Biochemist: The target is a DUF6593 domain-containing protein, and the site mixes aromatic, aliphatic, small polar and charged side chains across strands and loops. How does a nanobody cover the greasy parts while satisfying the polar ones?

The target sequence is: MTTQKLTLTTTSLHNVVIANSSDVIYYEIVTPKWERCITRINKLDPNMREFDLIGELKNEDDKPVAVRIYGGEFRPVEEFLRVREGDADPHGRFKGKDGKEYVWRVKNRQLELVRENTPDGKPVAVFHKHKRYLFVLRMSRLPYIEIESDVLDMLDSLIISFLLMERRRRHGDK

The starting nanobody, our first reference, is: DVQLQASGGGSVQAGGSLRLSCVASQNMDNFNLDGWYRQVPGSQRERVALIIMKKKLYAGSVEGRFTISRDNAKNSIYLQMNNLKPEDSAVYYCRALGDDTYWGQGTQVTVSS

Predicted starting complex, target first:
Amino acid sequence: MTTQKLTLTTTSLHNVVIANSSDVIYYEIVTPKWERCITRINKLDPNMREFDLIGELKNEDDKPVAVRIYGGEFRPVEEFLRVREGDADPHGRFKGKDGKEYVWRVKNRQLELVRENTPDGKPVAVFHKHKRYLFVLRMSRLPYIEIESDVLDMLDSLIISFLLMERRRRHGDK
Amino acid sequence: DVQLQASGGGSVQAGGSLRLSCVASQNMDNFNLDGWYRQVPGSQRERVALIIMKKKLYAGSVEGRFTISRDNAKNSIYLQMNNLKPEDSAVYYCRALGDDTYWGQGTQVTVSS
């Protein structure tokens, strides 16, 4: 099985580019200073050399409360990225394009995406946080997501759910 | 706290050239200085040129005439504008993405026929 590595250009989830090394996969996430209530998620169409607006997050105090995908209606985040009541650990689930359930969870202090029906199997995506090597000058690693190739056809939903999940983690699961 | 200082604008006759520069303040950790935009009064700010990871993206109206470049050692981004036309007249803004969306203060380009 092969993986794609998508690098985040910053540690911010409000204003960041998420892309692979070839620029075939390129997402732009923008939350303007003058309109902080809206985060726009744009995807580069490399064939047309244009960006498509694939998602929008409506924010309250930097917390996403609603999401709009492909220009539809804004719906509560909880309808798209669902949580099981009573769970103490941060998690969120969504239905993939294949009709199967996928779960974001924290394992070994890393955010990972797994298939609900094979939760002990290899994760389909893993987020690696920014790492600074304290004893080696000029050595640091930008954040990145490793994604299994067999889920790339639902990459838009994966990226949107990742942004929501990681923001939820950073905000303290509110 | 990021500050972007744009310069290099001015007045030029059609067919002329200008080179825009934008320098980010010192200690620019955790940001990506990546593009030039322009705006005429009464219109939305439009993308002119963008450095993506390996490629450069240009608006169709400027492709072949404008060249974007970046010098990471100088924390600077540039826009070489050749064969300028009156419709290129605008305020030009550089952009960085980081903890916020950062814009330069703008530099006016005026192209007379």
């Amino acid at each position: 099985m092969t993986t794609q590595k998508l690098t985040l250009t910053t540690t911010s989830l409000h204003n960041v580019v998420i892309a692979n090394s070839s620029d075939v996969i390129y997402y732009e996430i923008v939350t303007p200073k003058w309109e902080r209530c809206i985060t726009r998620i744009n995807k580069l169409d490399p064939n047309m050399r244009e960006f498509d607006l694939i998602g929008e997050l409506k924010n309250e105090d930097d917390k996403p409360v609603a999401v709009r995908i492909y220009g539809g209606e804004f719906r509560p985040v909880e309808e798209f990225l669902r949580v099981r009541e009573g769970d103490a650990d941060p998690h969120g689930r969504f239905k993939g394009k294949d009709g199967k359930e996928y779960v974001w969870r924290v394992k070994n202090r890393q955010l990972e995406l797994v298939r609900e029906n094979t939760p002990d199997g290899k994760p389909v995506a893993v987020f690696h946080k920014h790492k600074r090597y304290l004893f080696v000058l000029r050595m640091s690693r930008l954040p990145y997501i490793e994604i299994e190739s067999d889920v790339l056809d639902m990459l838009d939903s994966l990226i949107i759910s990742f942004l929501l999940m990681e923001r939820r983690r950073r905000h303290g699961d509110k | 706290d990021v500050q972007l200082q744009a310069s290099g604008g001015g007045s030029v006759q059609a067919g002329g050239s200008l080179r825009l520069s934008c320098v980010a303040s010192q200690n620019m950790d955790n940001f990506n200085l990546d593009g030039w935009y322009r705006q005429v009064p009464g219109s939305q700010r439009e993308r002119v040129a963008l450095i993506i990871m390996k490629k450069k993206l240009y608006a169709g109206s400027v492709e072949g005439r404008f060249t974007i470049s970046r010098d990471n050692a100088k924390n600077s981004i540039y826009l070489q504008m050749n064969n300028l036309k009156p419709e290129d007249s605008a305020v030009y803004y550089c952009r960085a993405l980081g903890d916020d969306t950062y814009w330069g203060q703008g530099t006016q380009v005026t192209v007379s026929s």

Structural biologist: The structures and binding outcomes here are all computed, with no experiments behind them. Numbering is sequential along each chain, not by an antibody scheme, and residues belong to the binder unless I assign them to the target.

Biochemist: Would the Phe31Leu variant be preferred over the reference?

Structural biologist: Yes, it is predicted to bind better and becomes the reference. Either side chain at this CDR1 position only grazes target Thr10, so local contacts don't explain the gain. Farther away, framework Trp103 now rests against target Trp34.

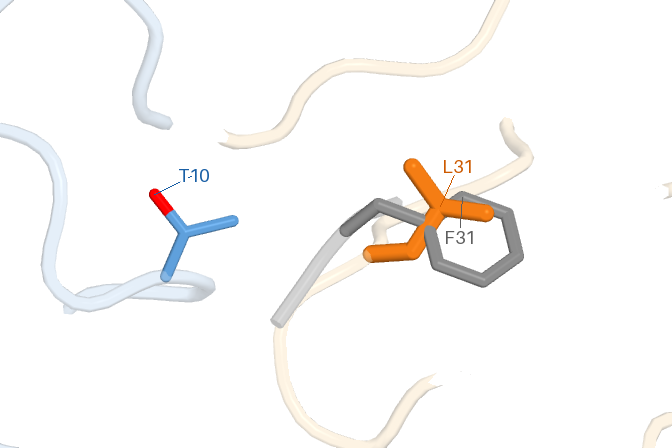
Phe31Leu beside target Thr10, with the old side chain gray, the new one orange and target residues blue. In every panel, a dashed line is a polar contact in that particular model; some don't hold up in repeat predictions, and the text doesn't count them.

Biochemist: Characterise the effect of Lys55Leu/Lys56Ile.

Structural biologist: Favourable: predicted binding improves, and both CDR2 mutations carry forward. Lys55 makes a backbone hydrogen bond to target Asp23, whereas Leu55 makes one to target Tyr26 and nestles among target Tyr26, Leu44 and Phe51. Lys56 has no lasting contact, but the Ile56 backbone bonds to target Arg49. Covering that hydrophobic patch plausibly helps, though this variant cannot apportion the credit.

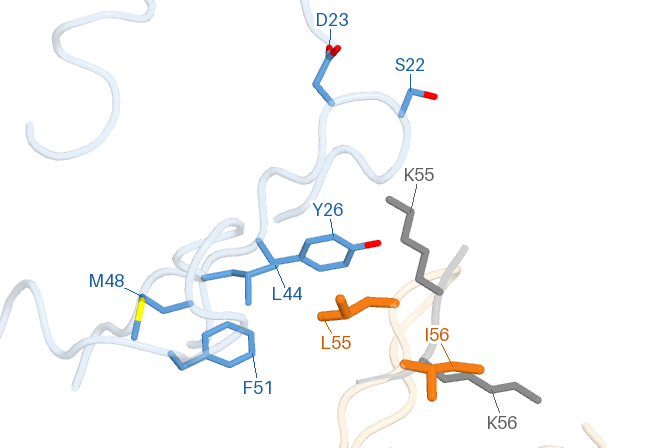
Lys55Leu/Lys56Ile with target Asp23, Tyr26, Leu44 and Phe51.

Biochemist: After Lys54Asp, how well does it bind?

Structural biologist: About as well as before, by prediction, so the reference stays. Both residues touch target Ser21 from CDR2, and aspartate adds a hydrogen bond, perhaps worth no more than one to water.

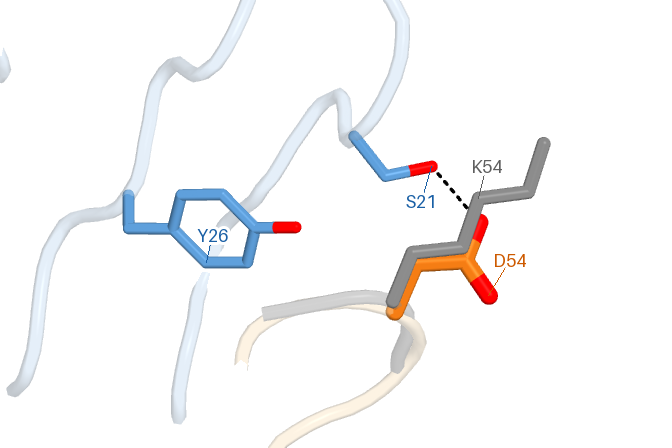
Lys54Asp with target Ser21 and Tyr26.

Biochemist: My colleague wonders how Arg95Ile compares. What is your opinion?

Structural biologist: It is predicted to bind far more poorly. Arg95 in CDR3 forms a salt bridge with target Glu28, which isoleucine cannot do. The variant cannot be placed reliably on the target, so blaming that lost pairing is an inference.

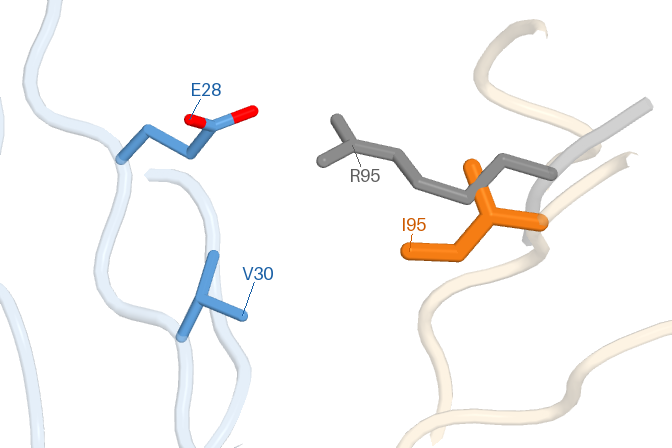
Arg95Ile with target Glu28 and Val30.

Biochemist: Any binding benefit from Asn32Ser?

Structural biologist: No predicted benefit, no harm, and we keep Asn32. This CDR1 asparagine hydrogen-bonds to the backbone of target Thr9, while the shorter serine only brushes target Thr9 and Thr10. A bond gained between the Gly98 backbone and target Ser12 may compensate.

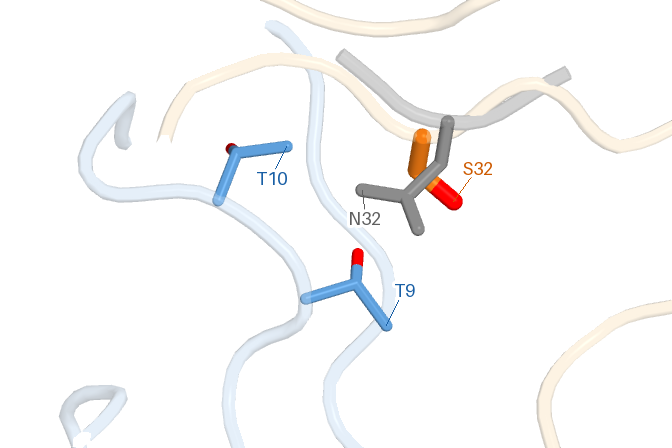
Asn32Ser with target Thr9 and Thr10.

Biochemist: Would Gly98Met/Asp99Thr be preferred for engaging the target?

Structural biologist: No, the reference is expected to bind better. In CDR3, position 98 still skims target Thr10, Ser12 and Asn15, and position 99 keeps its backbone bond to that asparagine. However, Asn30 in CDR1 loses its packing against target Thr10 and its hydrogen bonds to target Thr11. Either mutation could be disturbing the neighbouring loop.

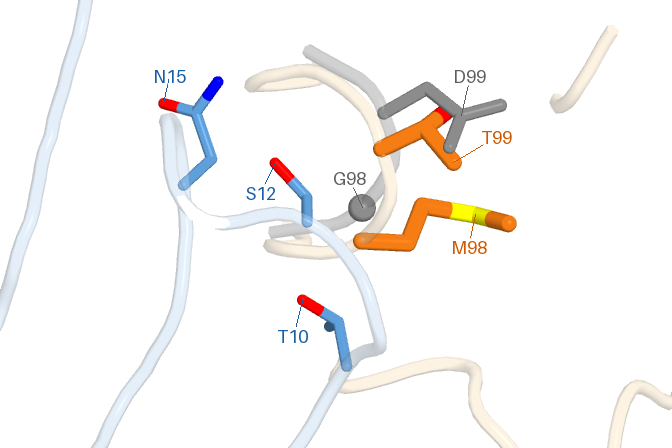
Gly98Met/Asp99Thr with target Thr10, Ser12 and Asn15.

Biochemist: How would you characterise Ile56Lys?

Structural biologist: Very unfavourable: modelled binding suffers greatly. Restoring this CDR2 lysine removes the backbone bond to target Arg49, and Leu55 loses its bond to target Tyr26 and its contact with target Phe51. So Ile56 matters in its own right alongside Leu55, perhaps because a beta-branched residue favours an extended backbone that positions its neighbours.

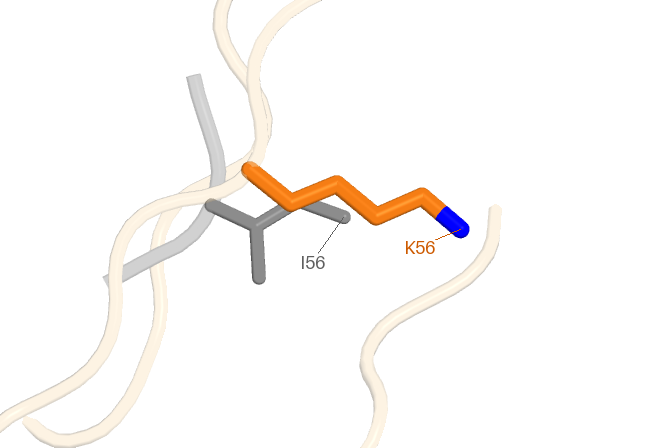
Ile56Lys, with no target residue near enough to be drawn.

Biochemist: How well does the nanobody bind after Leu57Glu?

Structural biologist: Far less well, the prediction says. Leu57 in CDR2 lies against target Arg49 and Phe51. Glutamate might seem a partner for that arginine, but no dependable binding arrangement emerges. Presumably a carboxylate is a poor substitute for hydrocarbon beside the aromatic ring.

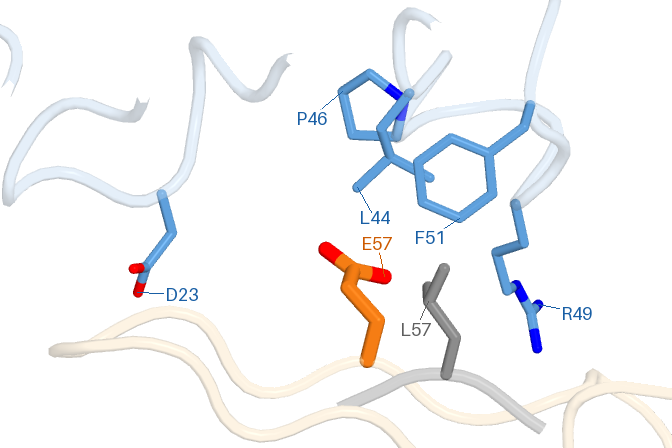
Leu57Glu with target Leu44, Arg49 and Phe51.

Biochemist: Any benefit from Leu57Ile?

Structural biologist: None; it is a predicted liability. Isoleucine gives up leucine's packing against target Arg49 and Phe51 and only grazes target Tyr26 and Leu44. Leu55 also loses its backbone bond to that tyrosine. Since the two side chains are isomers, shape appears to matter beyond hydrophobicity.

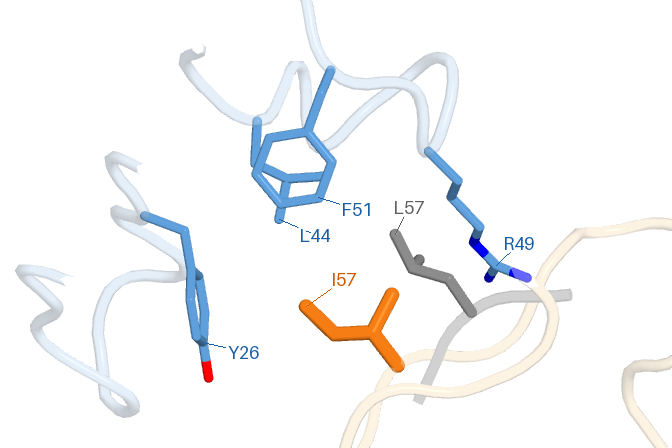
Leu57Ile with target Tyr26, Leu44, Arg49 and Phe51.

Biochemist: Would Arg95Asn be preferred over the reference?

Structural biologist: No, the reference is predicted to bind far better. The salt bridge to target Glu28 disappears, and asparagine finds no stable partner. Ile52 and Lys54 also let go of target Tyr26 and Ser21, respectively. With isoleucine and asparagine both faring badly, this position seems to need arginine's charge, reach or both.

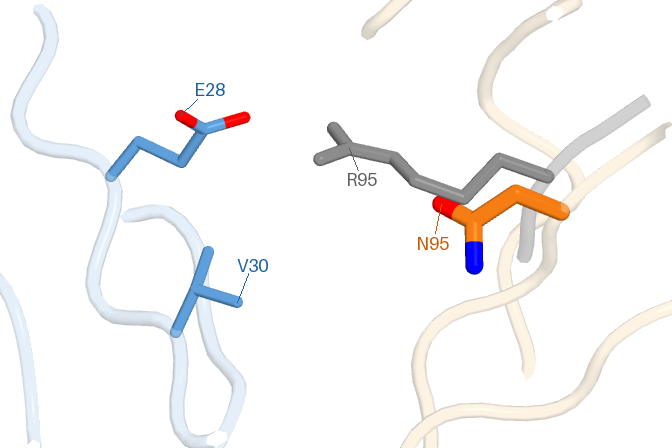
Arg95Asn with target Glu28 and Val30.

Biochemist: Characterise the effect of Met53Leu/Leu55Phe.

Structural biologist: Unfavourable: computed binding suffers. In CDR2, position 53 keeps target Thr7 but trades target Tyr26 for Thr9. Phe55 touches target Val24, Tyr26 and Leu44 but misses target Phe51, and the backbone bonds from positions 55 and 56 both vanish. The larger ring may displace this segment, although neither mutation is isolated.

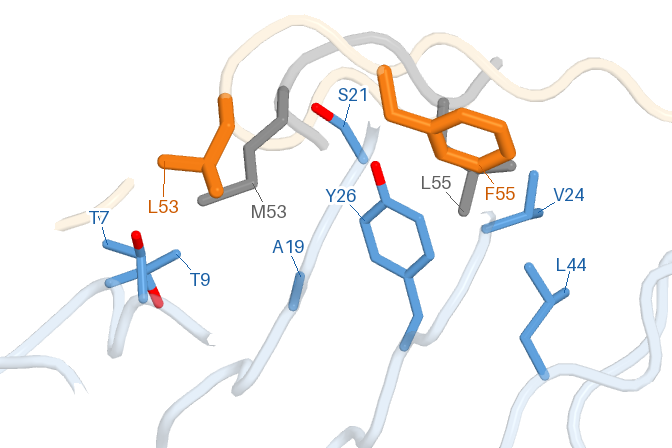
Met53Leu/Leu55Phe with target Thr7, Thr9, Val24, Tyr26 and Leu44.

Biochemist: After Gly98Asp, how well does it bind?

Structural biologist: Less well than before, by prediction. Like glycine, aspartate makes only glancing contact with target Thr10, Ser12 and Asn15, but Asn30 again loses its hydrogen bonds to target Thr11. Both variants with a side chain at 98 share that loss, suggesting that glycine lets CDR1 settle against the target.

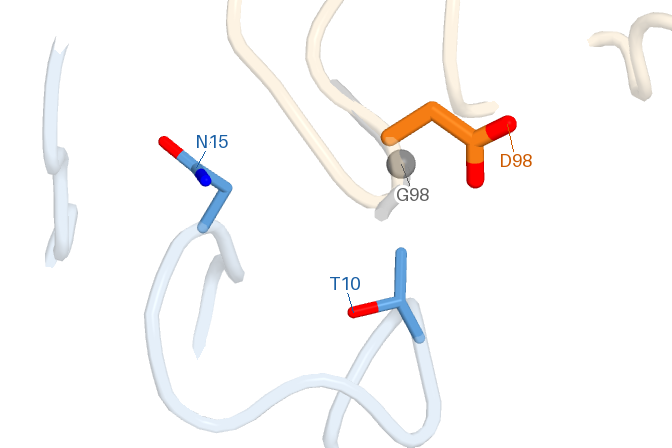
Gly98Asp with target Thr10 and Asn15.

Biochemist: My colleague asks whether Leu97His strengthens or weakens binding. Your view?

Structural biologist: It is predicted to weaken it. Leu97 in CDR3 leans on target Asn15, whereas histidine packs against target Thr9 and hydrogen-bonds to it. Trp103 also parts from target Trp34. The new bond apparently does not repay the lost packing.

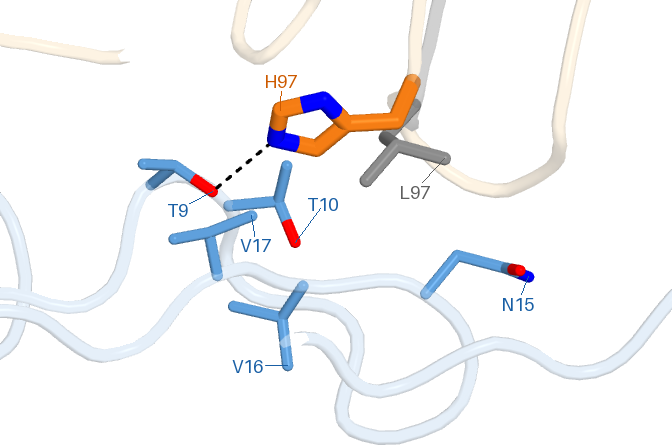
Leu97His with target Thr9, Thr10, Asn15 and Val17.

Biochemist: Any binding benefit from Leu57Val?

Structural biologist: None; it is a large predicted liability. Valine scarcely reaches target Leu44 and Arg49, and both positions 55 and 57 lose target Phe51, although framework Arg47 now touches it. As with isoleucine, branching next to the backbone seems a poor match for the space leucine fills.

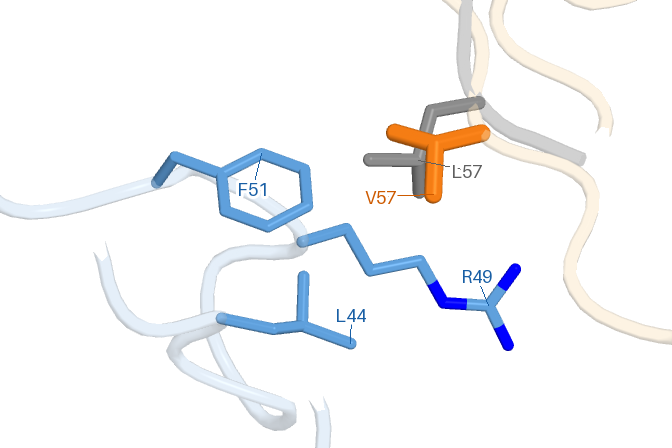
Leu57Val with target Leu44, Arg49 and Phe51.

Biochemist: Would the Leu97Asn variant be preferred?

Structural biologist: No, the reference is expected to bind far better. Leucine packs against target Asn15, but the variant has no reliable placement from which to read new contacts. Taken with histidine, it suggests that this position favours a nonpolar side chain even against a polar partner.

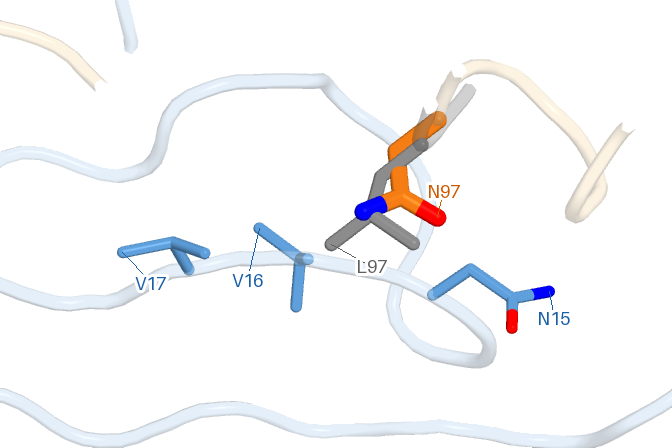
Leu97Asn with target Asn15, Val16 and Val17.

Biochemist: What is the effect of Thr101Glu?

Structural biologist: Favourable: predicted binding improves, and this becomes the reference. The CDR3 threonine hydrogen-bonds to target Asn15, while glutamate lies against target Val30. Its longer chain may offer useful packing, but no salt bridge appears for it, and the contacts explain the gain only partly.

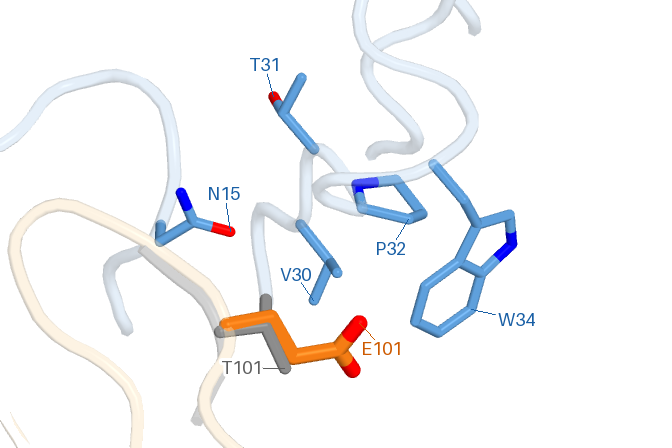
Thr101Glu with target Asn15, Val30 and Trp34.

Biochemist: With Lys54Asp on this new reference, how well does it bind?

Structural biologist: Predicted binding is again about the same, so lysine stays. Either residue touches target Ser21, this time without an added hydrogen bond. The sign of the charge seems unimportant here.

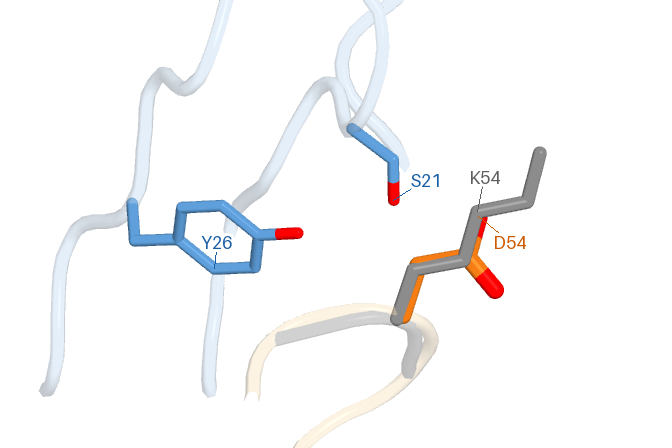
Lys54Asp beside target Ser21 and Tyr26.

Biochemist: What should I tell my colleague about Leu33Ser/Lys54Asp?

Structural biologist: That modelled binding is comparable, and the reference stands. Leu33 in CDR1 has no persistent contact, whereas serine hydrogen-bonds to target Glu28. Position 54 goes from touching target Ser21 to bonding with target Ser21 and Tyr26. Meanwhile Asn30 loses its hold on target Thr10 and Thr11, so gains and losses may cancel.

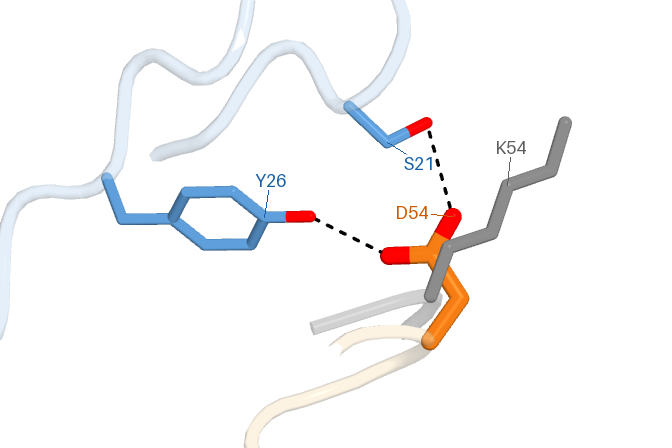
The Lys54Asp mutation of this pair, with target Ser21 and Tyr26.

Biochemist: Which design comes out best overall?

Structural biologist: Phe31Leu/Lys55Leu/Lys56Ile/Thr101Glu, which has a confidently modelled interface and is predicted to bind far better than the start.

Its sequence is: DVQLQASGGGSVQAGGSLRLSCVASQNMDNLNLDGWYRQVPGSQRERVALIIMKLILYAGSVEGRFTISRDNAKNSIYLQMNNLKPEDSAVYYCRALGDDEYWGQGTQVTVSS

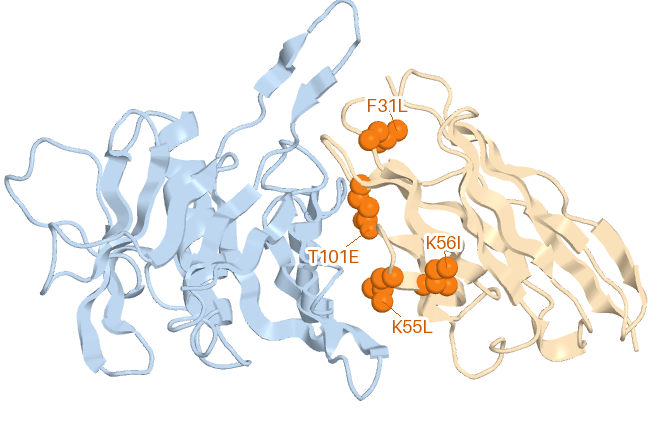
The whole final complex, with the target pale blue, the binder pale orange and side chains that differ from the start as orange spheres.

Biochemist: So what does this target want from a binder?

Structural biologist: The predictions favour a closely fitted aliphatic stretch in CDR2: Leu55 against target Tyr26, Leu44 and Phe51, Ile56 with its backbone bonded to target Arg49, and Leu57 against target Arg49 and Phe51. In CDR3 they favour the long, positive Arg95 opposite target Glu28, nonpolar Leu97 against target Asn15, and Glu101 by target Val30. Leucine is preferred to phenylalanine at 31, while position 32 tolerates serine and 54 either charge.

They argue against lysine at 56, glutamate or beta-branching at 57, shorter neutral residues at 95 and polar ones at 97. They also favour keeping glycine at 98, apparently to preserve Asn30's hydrogen bonds to target Thr11. An extra hydrogen bond is no assurance of better predicted binding here, especially when existing contacts are given up for it.